# Nanobody mutations against a putative quinol monooxygenase

The nanobody covered a surface formed by helices and the neighbouring β-strands of a putative quinol monooxygenase from Undibacterium arcticum. This surface combined hydrophobic patches with scattered polar and charged side chains. All structures and binding outcomes were computed, and none was checked by experiment.

Target sequence: MNKFVLLVEFQVKPDDLTQFMDLVNANAHASVADEPGCLQFDVMQTLDDPCKVVLYEVYASENAFKEHMAMPHTQSFLAAGKPLVSGQKGLPMSRKAAPPIKHG

Starting nanobody: QVQLQESGGGLVQAGGSLRLSCAASGRLSSINILGWFRQAPGKEREFVAAISWSDGRTNYADSVKGRFTISRDNAKNTVYLQMNSLKPEDTAVYYCAAFEFRTYFDYDFYWGQGTQVTVSS

Modelled complex:
Amino acid sequence: MNKFVLLVEFQVKPDDLTQFMDLVNANAHASVADEPGCLQFDVMQTLDDPCKVVLYEVYASENAFKEHMAMPHTQSFLAAGKPLVSGQKGLPMSRKAAPPIKHG
Amino acid sequence: QVQLQESGGGLVQAGGSLRLSCAASGRLSSINILGWFRQAPGKEREFVAAISWSDGRTNYADSVKGRFTISRDNAKNTVYLQMNSLKPEDTAVYYCAAFEFRTYFDYDFYWGQGTQVTVSS
């Protein structure tokens, strides 16, 4: 029952930050809405560098992540977003524990 | 290292059909997905359809589902876009795109030169 987790970091070109955030937010919403295998997709900016955008993505399986990569919303984001960033990297992980979430 | 050549564009009346072709050559072993984007004047390039190279799975933009069909001919390294029930809103330059996804967000797109599709009312 291990979920596939991906932490993605983008370094966004400063002049393109607004456009990139629009694109990545649209992709995040579409991923959760349209993909049964995408369980969570958070978009974050680091506090000391708003051009460093970090994604926290949870998929039901590695196959679900591969399906995500082929989705129309993902392809659109990757194609339009590539020129807007100066660097990117990902850290794939297997989720080993998931205590119950407290609701506020 | 990947070359894409589109063909089949042209002028057609609303309700008509066209078939686009994209011949791929070069180092294709690393290509995961081949597909089509389009760009209308003054608009951003948008996804249309794609086919996964390994298993043939297809995906379509909502605006073209039921009207467009993507297919492939592995022997010719060619991907086709059958466009039926065309609307004036489909008018755009259509670009073939090859997507190479290496490991964990190491990716690239390769683009053709584009072929014009014009749908008159």

Residues were numbered sequentially along each chain, without an antibody numbering scheme. At the start, the nanobody's CDR3 loop reached across both strands and helices, while CDR1, CDR2 and several framework residues met the helical region. Every mutation was in the nanobody, and each variant was built from and compared with the best design so far, called the reference.

## S52I

S52I, in CDR2, was predicted to be tolerated, and the reference stayed the same. Ser52 had only grazed target Ala70, whereas the larger, nonpolar isoleucine rested against it. Nanobody Phe105 gained contact with target Lys89 but left Val8, and nanobody Arg57 lost its packing against target Glu67, so gains and losses may have cancelled.

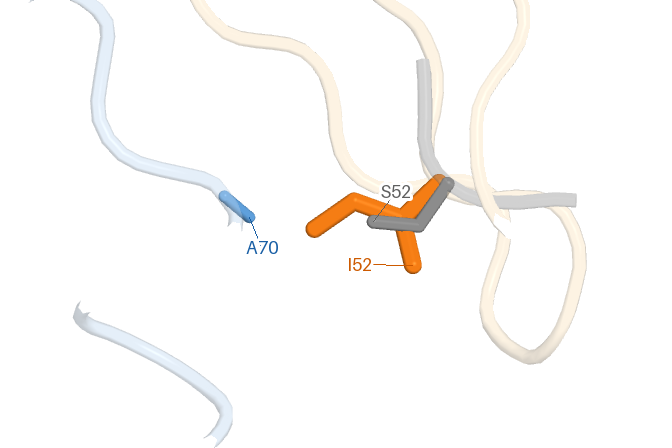
S52I beside target Ala70, with the old side chain gray, the new one orange and target residues blue. Here and below, any dashes link polar atoms that lie close in one sampled model; the description keeps to bonds found in a majority of the models.

## R57K

R57K, also in CDR2, ranked far worse and was discarded. Arg57 had lain against target Glu67 and formed a salt bridge with it, but the lysine variant could not be placed reliably on the target. Lysine keeps the positive charge, so charge alone did not account for the result.

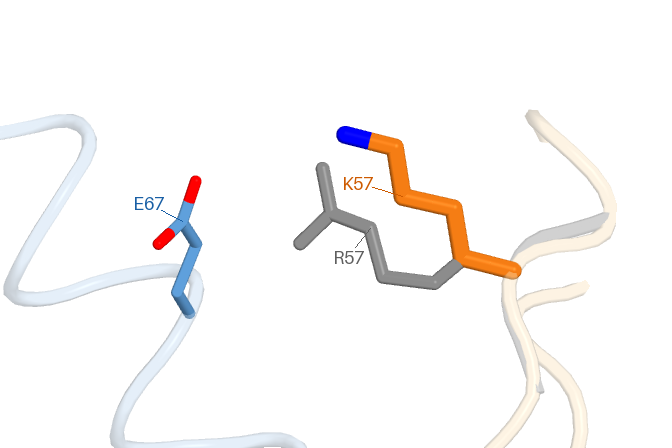
R57K near target Glu67, with the variant overlaid on the reference pose.

## I33L and Y104P

Computed binding went up with I33L and Y104P, and this variant became the reference. In CDR1, Leu33 kept isoleucine's contact with target Ala70 and also reached Gln75. In CDR3, Tyr104 had touched target Phe4 and Pro92, whereas proline settled against Leu6 and Phe65. Its compact ring may have suited this hydrophobic patch and stiffened the loop, although neither mutation was tested alone.

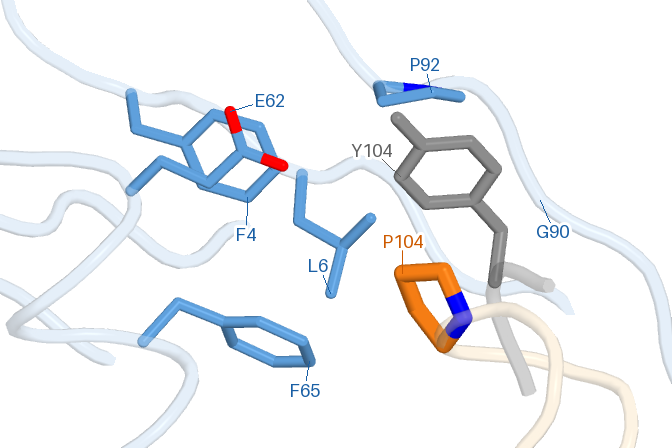
Y104P among target Phe4, Leu6, Phe65 and Pro92.

## F99L and Y107Q

The CDR3 pair F99L and Y107Q was predicted to be severely damaging and was dropped. Phe99 had covered target Met69, Gln75 and Leu78. Tyr107 had leaned on target Leu78 and Lys82, hydrogen bonding to Gln88 and, through its own backbone, to Lys82. No dependable binding mode emerged without these aromatic rings, and either loss could have been responsible.

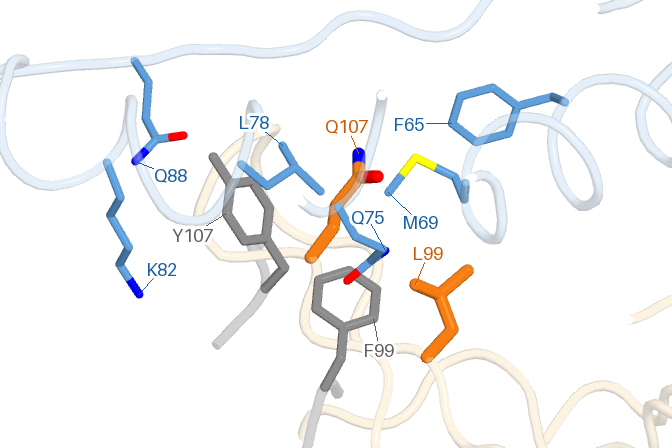
Y107Q and F99L with target Met69, Gln75, Leu78, Lys82 and Gln88.

## N59M and Y107M

N59M with Y107M gave a much poorer predicted binder, which was not retained. In CDR2, Asn59 had touched target Pro72 and hydrogen bonded to the backbone of Ala70. Methionine lacks the polar groups of both asparagine and tyrosine, so the bond from Tyr107 to target Gln88 was probably also forfeited. The modelled complex was too uncertain to show new contacts.

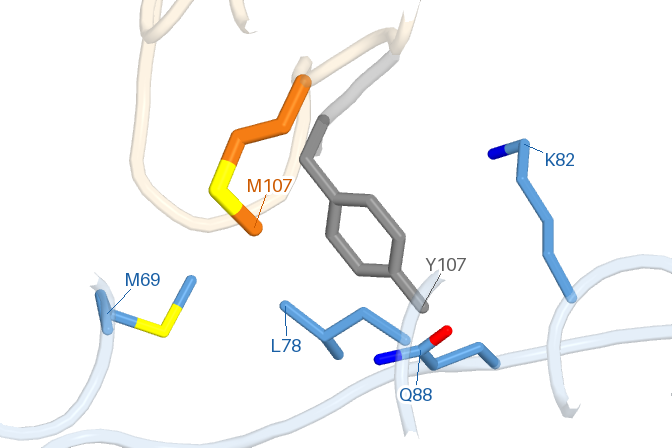
Y107M overlaid on the reference pose near target Leu78, Lys82 and Gln88.

## F105L

F105L, in CDR3, left computed binding essentially unchanged and was not adopted. Phe105 had spread over the target's strands, touching Leu6, Val8 and the stretch from Lys89 to Pro92. Leucine retained only Val8, Lys89 and Gly90, suggesting that the ring's broad coverage contributed little.

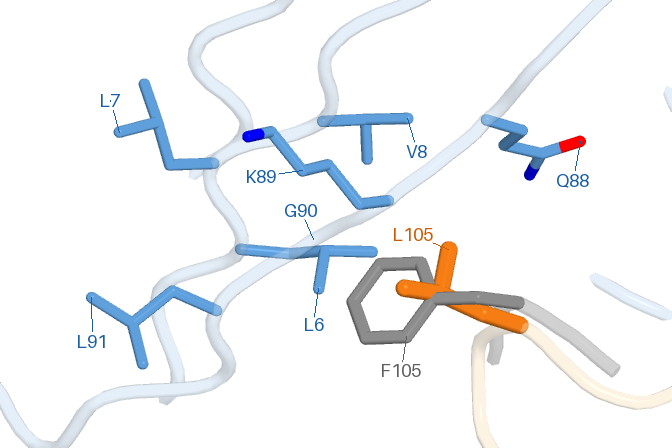
F105L beside target Leu6, Val8, Lys89 and Gly90.

## F105T and F109V

Computed binding went down sharply with F105T and F109V, and neither was kept. Thr105 stayed against target Leu6, Val8 and Gly90 and hydrogen bonded to the Gly90 backbone. Further along CDR3, Phe109 had sat against target Gln75, Leu78 and Ala79, but valine merely brushed the last two.

The nanobody also shifted, with its Leu33 leaving target Ala70 and its Phe99 exchanging target Met69 for Ala79. Valine may have been too short to brace the helix, though the pairing left the cause open.

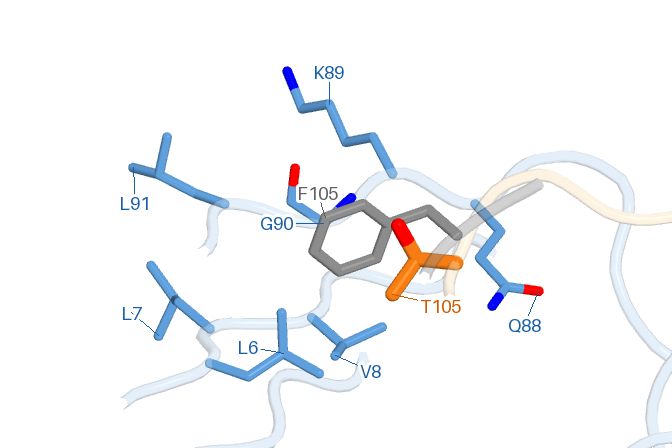
F105T beside target Leu6, Val8 and Gly90.

## Y107L and F109M

The variant carrying Y107L and F109M ranked far worse and was set aside. Both replacements were hydrophobic, but neither offered a flat ring like those that had flanked target Leu78, and leucine had no hydroxyl for target Gln88. The prediction gave no trustworthy arrangement in which to separate their effects.

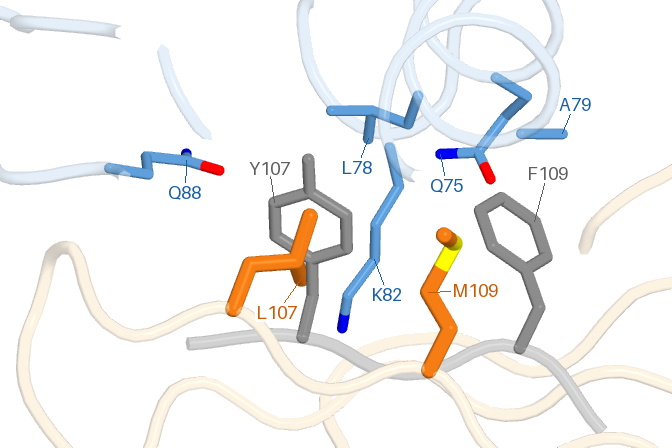
Y107L and F109M with target Gln75, Leu78, Ala79, Lys82 and Gln88.

## F105A

F105A was predicted to be advantageous and was carried into the reference. Of the phenylalanine's packing partners on the target, alanine kept only Lys89, but its backbone formed a hydrogen bond to Gln88. Nanobody Tyr107 also gained packing against Gln88. Removing the bulky ring may have let the loop sit more comfortably beside the strand, despite the smaller hydrophobic contact.

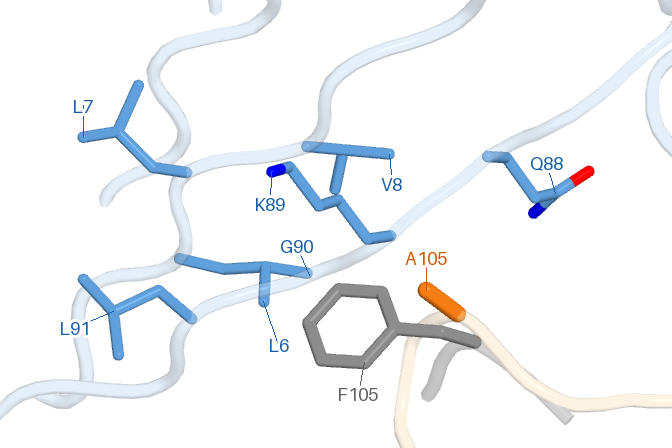
F105A beside target Gln88, Lys89 and Gly90.

## S52I and F101L

S52I with F101L produced a better predicted binder, which became the reference. Ile52 supplied a contact with target Ala70 that serine had not held, and Leu101 in CDR3 touched target Met69 as phenylalanine had. Nanobody Pro104 added target Phe4 and Pro92, and framework Glu44 reached target Ala80. Meanwhile, nanobody Phe99 and Ala105 lost target Met69 and Lys89, respectively.

S52I alone had been neutral in the starting design, so the gain could have reflected F101L, the combination or the changed background.

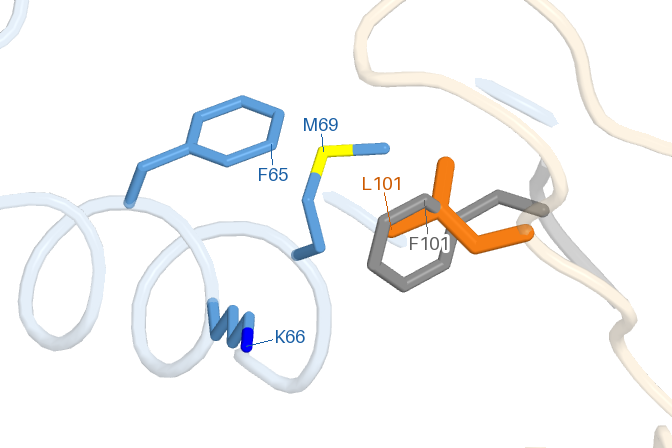
F101L near target Phe65, Lys66 and Met69.

## P104W and Y107T

P104W and Y107T together were predicted to be highly damaging, and the reference stood. Pro104 had nestled among target Phe4, Leu6, Phe65 and Pro92, where tryptophan may have been too large. Threonine offered a hydroxyl but lacked the reach of Tyr107 toward target Leu78 and Gln88. With no reliable complex, both explanations remained tentative.

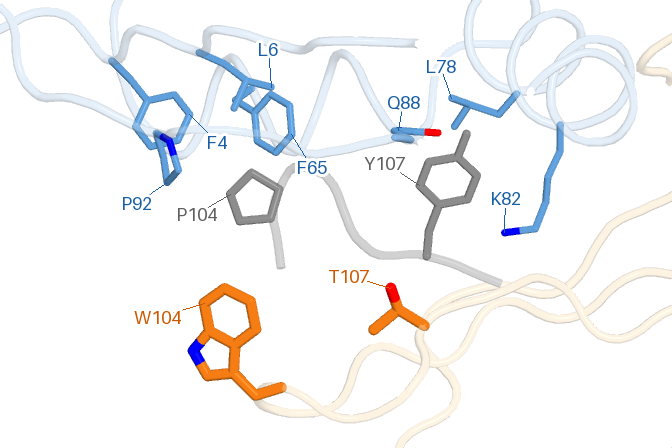
P104W and Y107T overlaid on the reference pose near target Phe4, Leu6, Phe65, Leu78, Gln88 and Pro92.

## Y107L and F109L

Y107L combined with F109L ranked far below the reference and was rejected. The original rings had together covered target Gln75, Leu78, Ala79 and Gln88, whereas the leucine variant found no convincing placement. As with the earlier mutations at this pair of positions, hydrophobicity alone appeared insufficient.

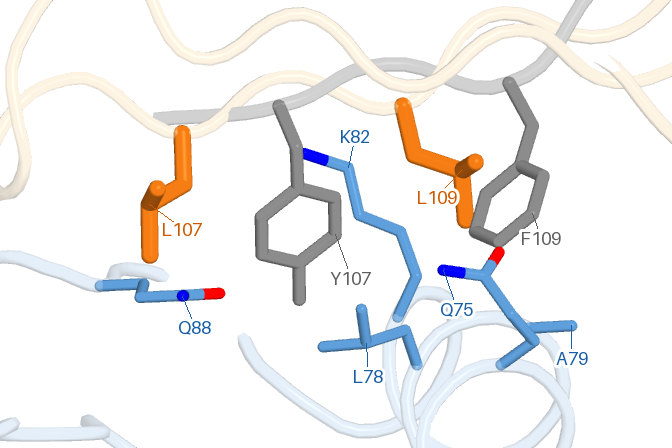
Y107L and F109L with target Gln75, Leu78, Ala79, Lys82 and Gln88.

## F99R

Computed binding went down steeply with F99R, which was not kept. Phe99 had rested on target Gln75 and Leu78, and the arginine variant's position could not be established. Arginine is costly to bury without an acidic partner, and neither of these residues offered one, which suggested a preference for a nonpolar side chain.

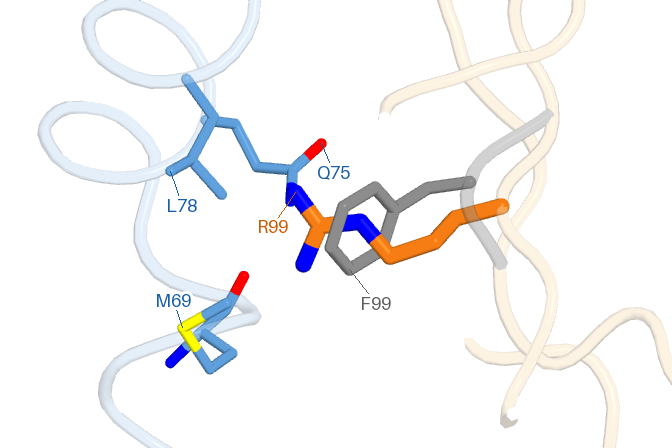
F99R overlaid on the reference pose near target Met69, Gln75 and Leu78.

## R57L

R57L ranked about level with the reference and did not replace it. Leucine gave up the salt bridge to target Glu67 and made no lasting contact of its own, while nanobody Tyr107 regained packing against target Lys82. The salt bridge therefore seemed dispensable in this background. The contacts did not explain why lysine had fared so much worse in the starting design.

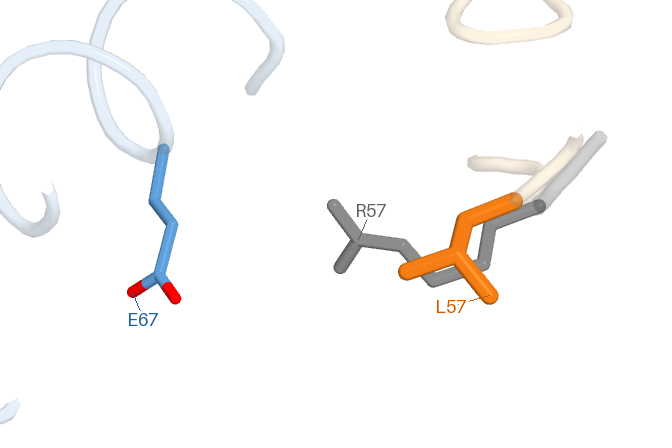
R57L near target Glu67.

## F109M

F109M alone gave a poorer predicted binder and was not adopted. Methionine kept target Leu78 and Ala79 but lost Gln75. Although nanobody Phe99 recovered target Met69, the hydrogen bonds from nanobody Ala105 and Tyr107 to target Gln88 disappeared, as did the Tyr107 backbone bond to Lys82. The rigid ring of Phe109 may thus have helped hold the neighbouring loop in position.

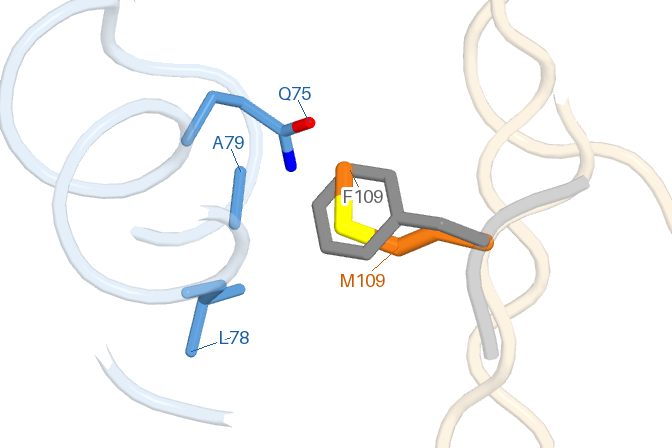
F109M beside target Gln75, Leu78 and Ala79.

## Y107V

Y107V was predicted to be very damaging and was discarded. Tyr107 had bridged target Leu78 and Gln88 while its backbone bonded to Lys82, and the valine variant had no well-defined bound position. This single mutation showed that replacing the tyrosine could by itself cause a large predicted loss, plausibly through reduced reach and hydrogen bonding.

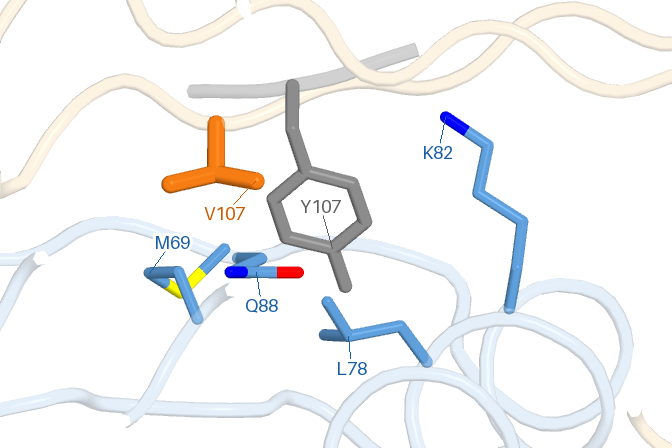
Y107V near target Leu78, Lys82 and Gln88.

## Y107I

Y107I also ranked far worse, leaving the reference in place. Isoleucine is slightly larger than valine, yet it too gave no credible complex. It had neither a ring to lay against target Leu78 nor a hydroxyl to offer Gln88, and the result did not distinguish which mattered more.

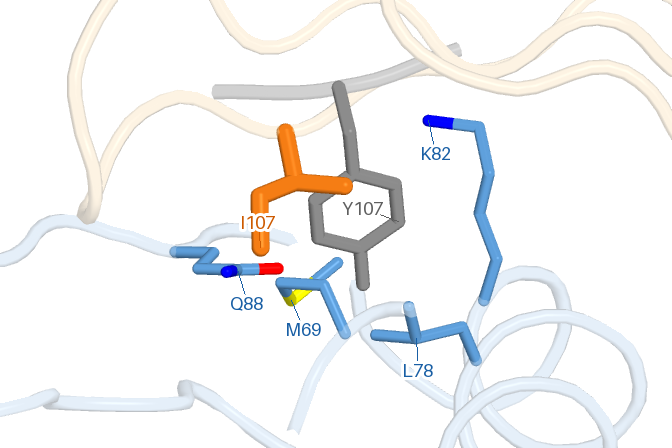
Y107I near target Leu78, Lys82 and Gln88.

## L33K and Y107D

L33K with Y107D yielded a far poorer predicted binder and was dropped. Lysine put a charge where Leu33 had touched target Ala70 and Gln75, and aspartate put another where Tyr107 had met target Leu78. The variant could not be positioned with confidence. Since losing the tyrosine had been costly on its own, little could be inferred about L33K.

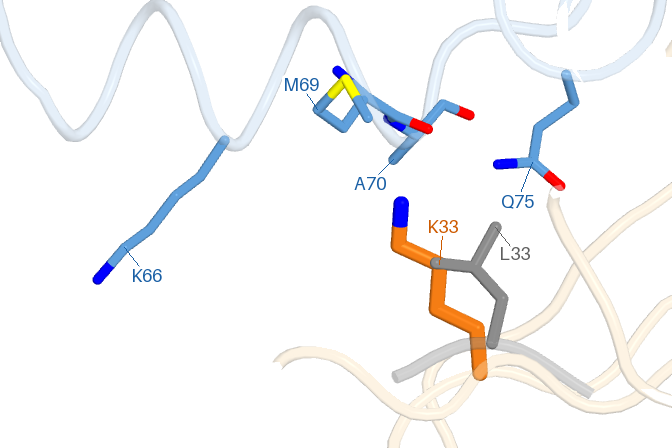
L33K overlaid on the reference pose near target Met69, Ala70 and Gln75.

## The final design

The best design carried I33L, S52I, F101L, Y104P and F105A. It ranked far better than the starting nanobody, and its interface was predicted with confidence.

Final nanobody: QVQLQESGGGLVQAGGSLRLSCAASGRLSSINLLGWFRQAPGKEREFVAAIIWSDGRTNYADSVKGRFTISRDNAKNTVYLQMNSLKPEDTAVYYCAAFELRTPADYDFYWGQGTQVTVSS

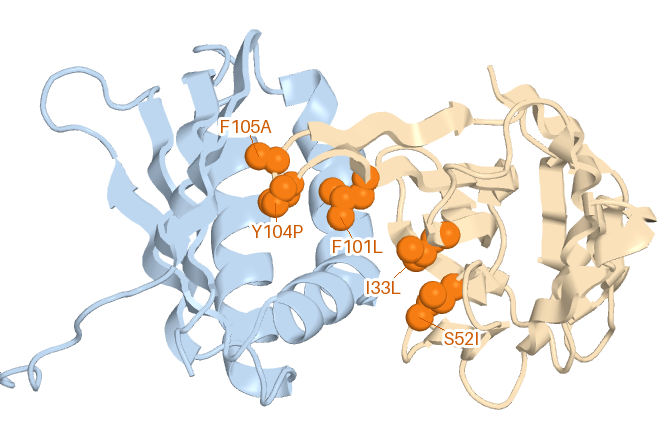
The final complex, with the target pale blue, the nanobody pale orange and side chains that differ from the start shown as orange spheres.

## What the predictions favored

The predictions favored aromatic nanobody side chains around target Gln75, Leu78 and Ala79. The clearest case was Tyr107, which combined packing with hydrogen bonds to target Lys82 and Gln88; every variant lacking it ranked far worse. Phenylalanine was preferred to methionine at position 109 and to arginine at 99. Framework Phe37, Phe47 and Trp111 also covered this helix, and nanobody Asp108 paired with target Lys82, but these were never varied.

Near the target's strands, the favored side chains were compact: alanine at nanobody position 105, with its backbone bonded to target Gln88, and proline at 104, against target Phe4, Leu6, Phe65 and Pro92. Aliphatic Leu33, Ile52 and Leu101 in the nanobody covered target Met69 and Ala70, although, like Pro104, they entered only in paired mutations. Nanobody Asn59 kept its bond to the target's Ala70 backbone, while position 57 accepted arginine or leucine.

The changes to avoid, according to the predictions, were replacing Tyr107, exchanging Phe109 for an aliphatic residue, and placing arginine at 99 or, at least in the starting background, lysine at 57.